Designing a nanobody against a putative Clostridium transcriptional regulator

The target is a putative transcriptional regulator from Clostridium, possibly just one domain of the protein.

Target sequence: MYGKIIKKLRKEKKLTQEDLAKLINFKSGSAIGMIEREERELNLEALNKLSEIFNVSIDYILGKTSEKFPGEIEETTKDLQTLIKSKLEKLPKDKKEKAIKDMMKILNDADK

The binder is a nanobody of 112 residues.

Starting sequence: EVQLVESGGGLVQAGGSLRLSCVASGITLGSYALAWYRQPPGNERDWVATIYGRFTAYADSVKGRFTVSRDNAKNTLYLQMNSLEPEDTATYYCWDSARKIWGQGTLVTVSS

Predicted starting complex, target first:
């Protein structure tokens, strides 16, 4: 269970096995490969580092919950703000104004 | 065109310091994993340091002497090298593992 979760998280963060090994103080990416195949056990130090790097709970890594910690909300919000700003800047003025109106309507309706 | 360009190498006496820079063009460095490697004369490239977001990791041979950092506003990765030793003599490369791009390298020569 934890092996597939770690592999999924690593790929989502665009980290190679070698990158992750270096970040959690393992000698090589092959150690990460063994962990992902559940051929090598995780100690608490490694679990803590993975939790910090992936910004998820240890319970999520171990498969005890399907929910990530709320700490990701702030990072996701920043990424979304950047994406929205980029898309708006590429629009003509009249389309930009309409998009802003539509987004505000959605947010106001959600506040109900 | 995506490029990584290292600079700041040179000749320095043992005990001295250098700061290497790696400037990216055509890409934004962002929070992806970036690394420094070095290739001593006649040898293979060795890992030196990795930075990913706020996380850093170092090879044992450079811990306490080298510091990796980045300046997102300047799209630049840095390696501060202190207490240099002759065995630090190498060509230093920056590496973007997500895109599998090497820089051209900058030579550091440490004399006795």

The site on the target comprises K11, K13, D19, K22, L23, E52 and I53 in helices, and K14, L15 and T16 in a loop. Numbering runs sequentially along each chain, without an antibody scheme, and CDR1, CDR2 and CDR3 are the nanobody's binding loops. Nothing here is measured: all structures and outcomes are computed predictions.

Each mutant carries binder substitutions and is compared with the baseline, the best design so far, which is initially the starting sequence.

Problem: Tell me whether Y to I at position 52 with F to N at position 55, both in CDR2, makes predicted binding better or worse.

Solution: Far worse. In the baseline, binder Y52 rests against target L15, L23 and I53, and binder F55 against target E52 and I53. The mutant has no reliable pose. Losing two rings from a largely hydrophobic patch is a plausible cause, though their effects cannot be separated.

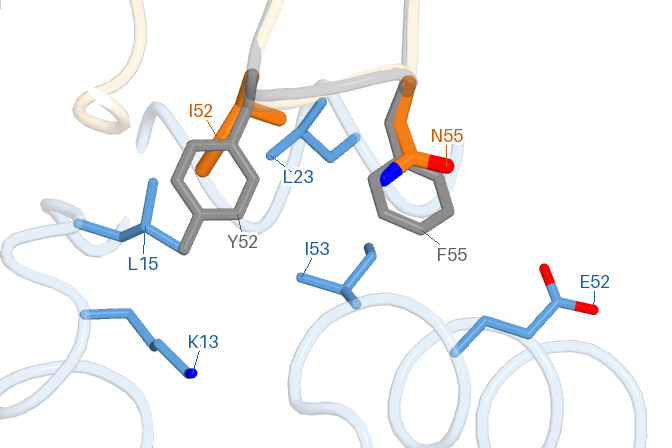
Y to I at 52 and F to N at 55, overlaid on the baseline pose near target L15, L23, E52 and I53, with old side chains gray, new ones orange and target residues blue. The close-ups each come from a single predicted structure, whose polar contacts are dashed; the text goes by what most predictions agree on, which may be fewer bonds.

Problem: Does F to L at position 55 alone improve predicted binding?

Solution: No, it is a large regression, and the binder cannot be placed confidently. Leucine is still hydrophobic, so the ring's fit against target E52 and I53 seems to require more than a greasy side chain.

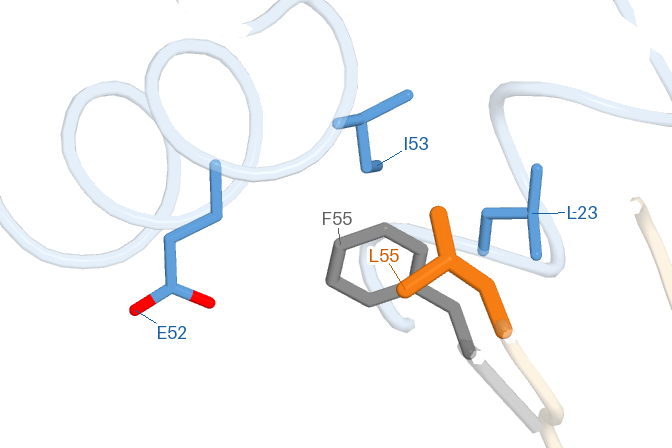
F to L at 55, with target L23, E52 and I53.

Problem: Is predicted binding preserved with S to G at position 97, in CDR3?

Solution: No, it is greatly reduced. Binder S97 hydrogen-bonds to target D19, and the mutant yields no trustworthy pose. Glycine removes the hydroxyl and may also loosen the loop.

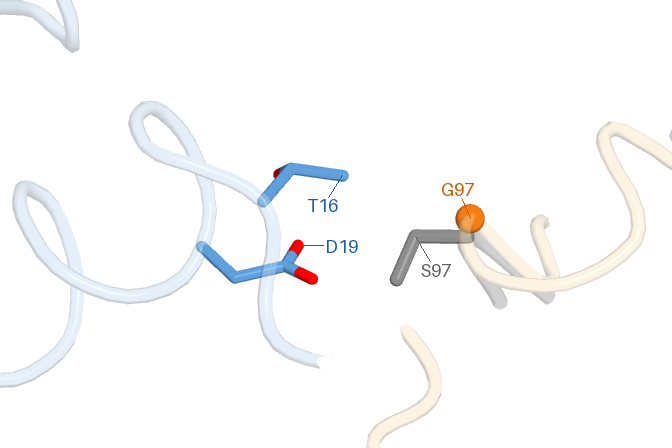
S to G at 97, overlaid on the baseline pose near target T16 and D19.

Problem: Does Y to K at position 32, in CDR1, with F to H at position 55 leave predicted binding better or worse?

Solution: Worse. Binder Y32 lies against target K14 and hydrogen-bonds to it, whereas K32 brings a like charge close. Binder H55 keeps the contacts with target E52 and I53 and adds a hydrogen bond to the E52 backbone, while binder Y52 gains target K13. Repulsion may outweigh these gains, but histidine could share the blame.

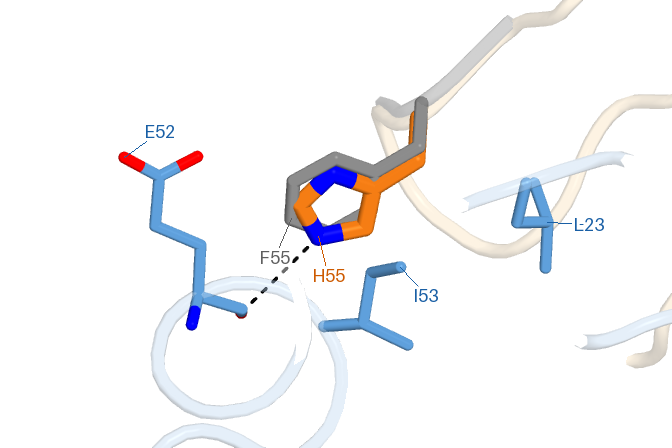
F to H at 55, with target L23, E52 and I53.

Problem: Is Y to Q at position 52 a predicted improvement?

Solution: No, it is a severe regression, with no dependable pose. Flexible, polar glutamine is probably a poor replacement for a broad ring covering target L15, L23 and I53.

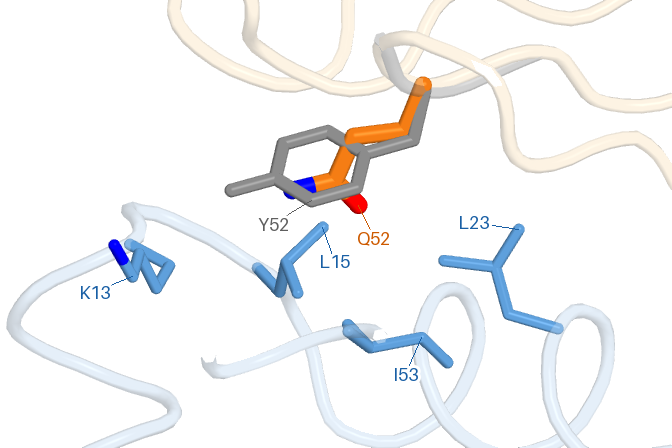
Y to Q at 52, overlaid on the baseline pose near target K13, L15, L23 and I53.

Problem: Does predicted binding survive F to I at position 55?

Solution: It is reduced, though less than with leucine. The pose is again uncertain. Branched isoleucine presumably cannot reproduce the flat ring's fit against target E52 and I53.

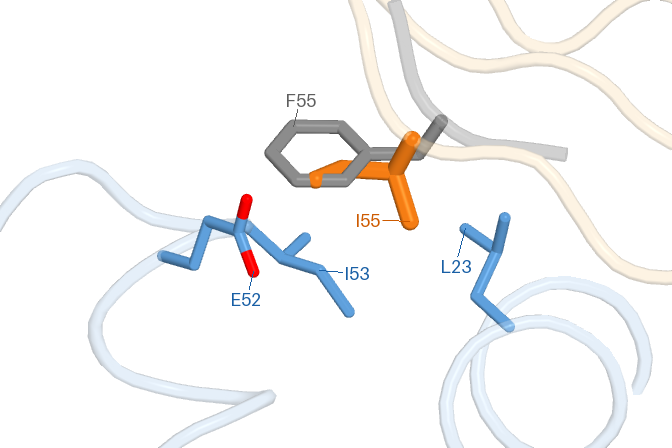
F to I at 55, with target L23, E52 and I53.

Problem: Tell me whether A to F at position 33, in CDR1, helps or hurts predicted binding.

Solution: It hurts badly. Binder A33 sits against target D19, and with phenylalanine no convincing pose emerges. A space suited to a methyl group probably has no room for a ring.

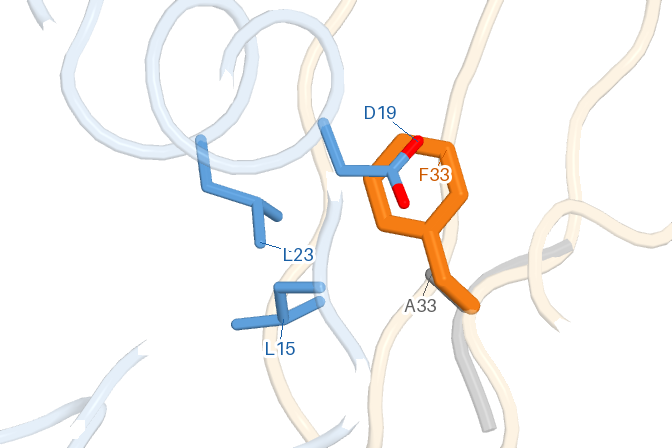
A to F at 33, overlaid on the baseline pose near target L15, D19 and L23.

Problem: Does Y to D at position 52 with F to E at position 55 improve predicted binding?

Solution: No, it is a large regression, and the mutant's placement is unreliable. Although the site is rich in lysine, these positions face target L15, L23, I53 and acidic E52, where carboxylates are likely costly to bury.

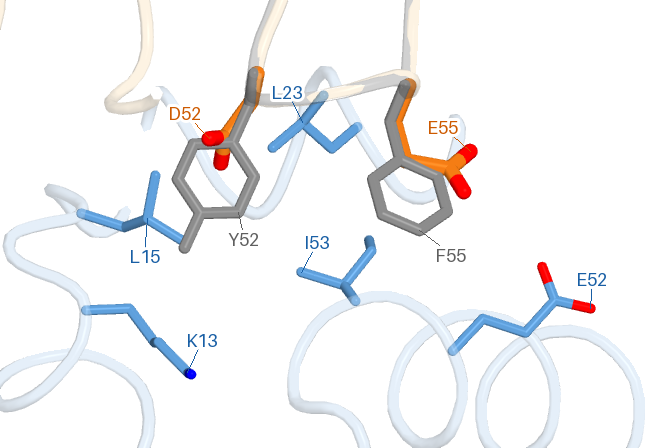
Y to D at 52 and F to E at 55, overlaid on the baseline pose near target L15, L23, E52 and I53.

Problem: Is predicted binding preserved with S to D at position 31, in CDR1, and G to E at position 53, in CDR2?

Solution: Preserved and improved, so this mutant becomes the baseline. Neither position contacts the target consistently, before or after, although binder Y52 now reaches target K13. Longer-range attraction to the target's lysines may help, but the contacts do not settle the cause, and neither substitution can be credited alone.

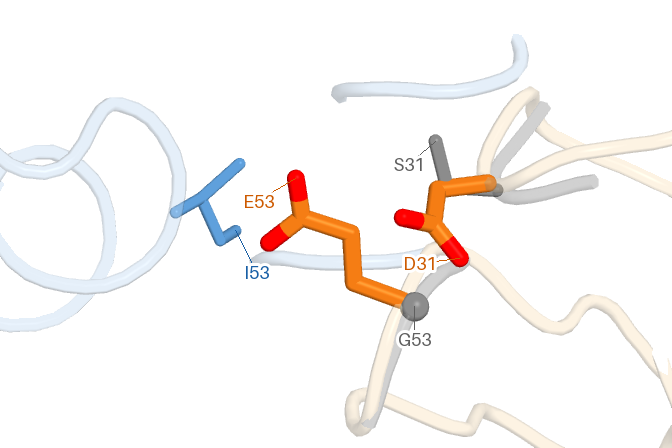
S to D at 31 and G to E at 53, with target I53.

Problem: Does K to P at position 100, in CDR3, make predicted binding better or worse?

Solution: Far worse, with no confident placement. Binder K100 has no stable contact with the target, so lost contacts do not explain this. Proline may distort the loop that carries binder S97.

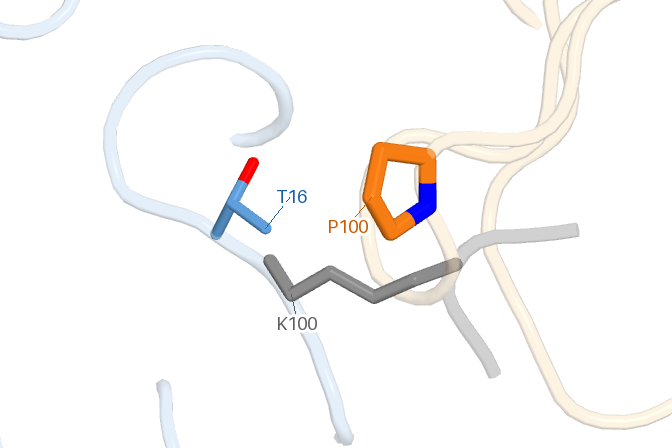
K to P at 100, with target T16.

Problem: Does A to W at position 98, in CDR3, represent a predicted improvement?

Solution: Yes, and it joins D31 and E53 in the baseline. Binder A98 only grazes target K14, whereas W98 lies against both K14 and L15. The large indole probably covers surface that alanine leaves open, since both leucine and the hydrocarbon stem of lysine suit an aromatic face.

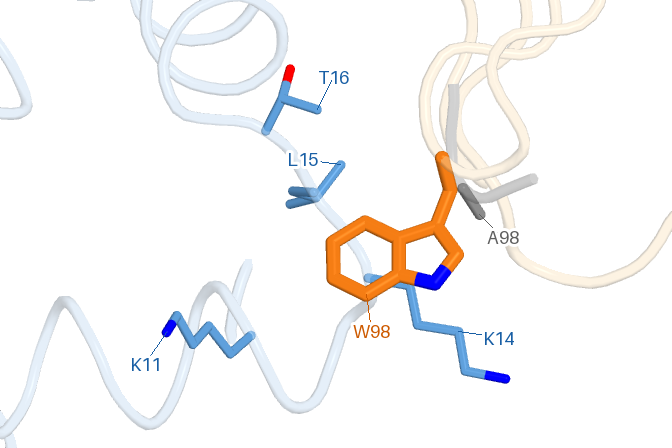
A to W at 98, with target K11, K14, L15 and T16.

Problem: Is predicted binding preserved with Y to I at position 52 and F to M at position 55?

Solution: No, it falls sharply, and no reliable pose remains. Both replacements are hydrophobic, yet together they apparently cannot stand in for the rings on target K13, L15, L23, E52 and I53.

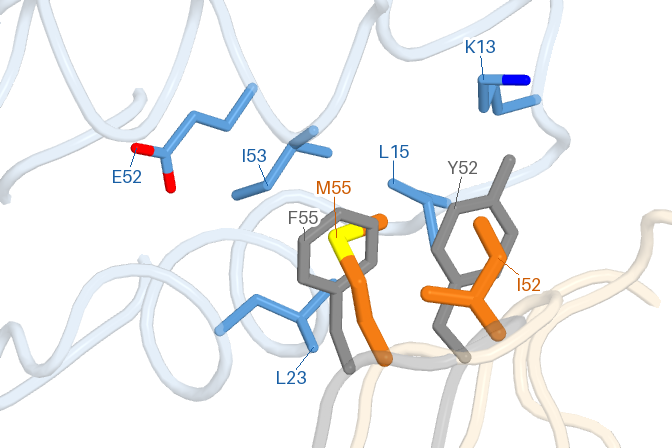
Y to I at 52 and F to M at 55, with target K13, L15, L23, E52 and I53.

Problem: Tell me whether Y to W at both positions 32 and 52 leaves predicted binding better or worse.

Solution: Worse. Binder W32 still touches target K14, and binder W52 still covers target K13, L15, L23 and I53. The unchanged partners do not explain the decline, though extra bulk at either position may fit less comfortably.

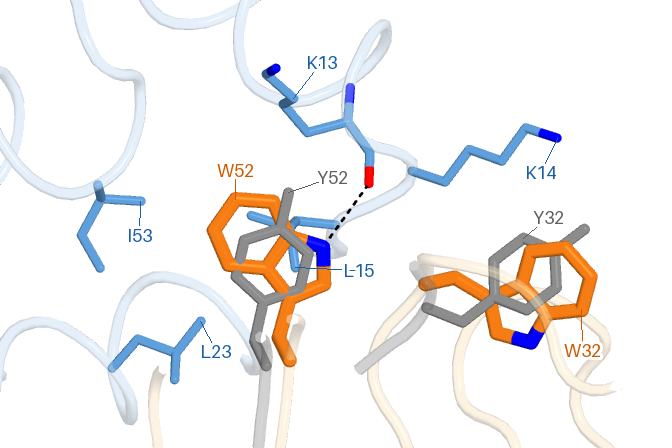
Y to W at 32 and 52, with target K13, K14, L15, L23 and I53.

Problem: Does F to A at position 55 improve predicted binding?

Solution: No, it is a regression. Binder A55 loses target E52 and merely brushes L23 and I53, suggesting that it leaves the patch underfilled. Yet it fares better than leucine, so side-chain size alone cannot account for this position.

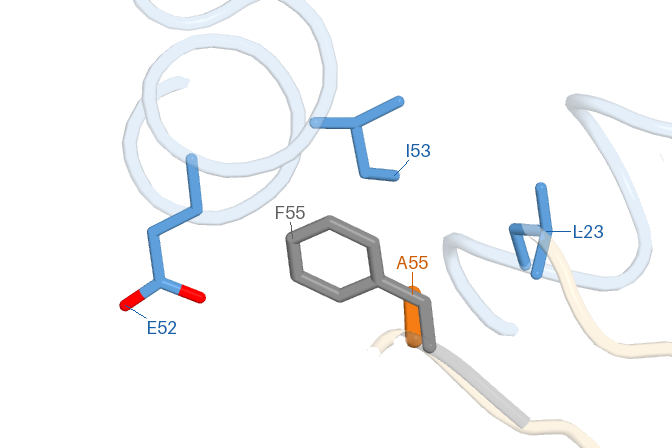
F to A at 55, with target L23, E52 and I53.

Problem: Does predicted binding hold up with T to D at position 50 and Y to K at position 52, both in CDR2?

Solution: No, it is greatly reduced, and the pose is unresolved. In the baseline, binder T50 lightly touches target K22 and L23. Aspartate might pair with K22, but the mutant also puts two charges by hydrophobic L23 and gives up the binder's Y52 ring, any of which could hurt.

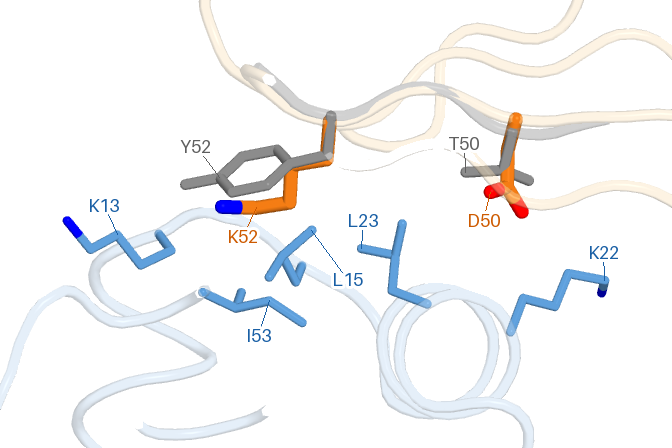
T to D at 50 and Y to K at 52, overlaid on the baseline pose near target K13, L15, K22, L23 and I53.

Problem: Does Y to G at position 32 leave predicted binding better or worse?

Solution: Better, and the substitution is kept. Binder Y32 leans on target K14, while G32 scarcely reaches K13 and K14. However, binder D31 now meets K14 and forms a salt bridge with it, and binder A57 gains contact with target K22. Removing the ring seems to make room for the charge pair, which the long lysine and bulky tryptophan tried here may not allow.

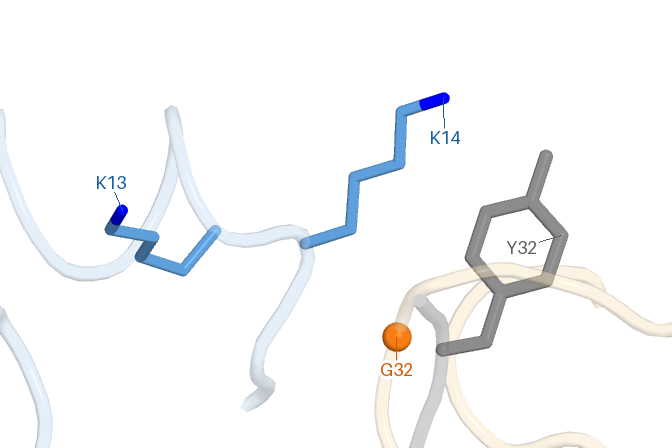
Y to G at 32, with target K13 and K14.

This last mutant is the best design overall. It carries D31, G32, E53 and W98, has a confidently modelled interface, and is predicted to bind far better than the starting nanobody.

Final sequence: EVQLVESGGGLVQAGGSLRLSCVASGITLGDGALAWYRQPPGNERDWVATIYERFTAYADSVKGRFTVSRDNAKNTLYLQMNSLEPEDTATYYCWDSWRKIWGQGTLVTVSS

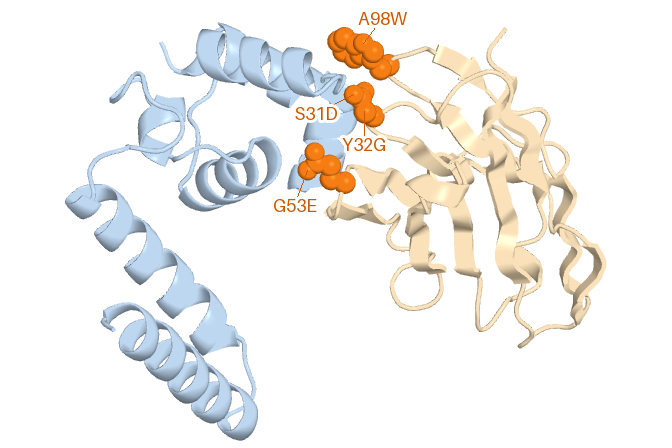
The final complex, with the target pale blue, the binder pale orange and side chains that differ from the start as orange spheres.

The predictions favor an aromatic center, with binder Y52 over target K13, L15, L23 and I53, and binder F55 against target E52 and I53. At target D19 they favor the small binder A33 and the hydrogen-bonding hydroxyl of binder S97. Around target K14 they favor an acid at binder position 31, glycine at 32, and tryptophan at 98, which in the final model spans target K11, K14 and L15. Target K22 is held by contacts from binder W47 and A57 and a hydrogen bond from binder Y37, positions that no mutant tests.

The predictions disfavor aliphatic, polar or charged replacements for the two CDR2 rings, a bulky residue at binder position 33, glycine at 97 and proline at 100. A positive charge beside target K14 is probably also best avoided.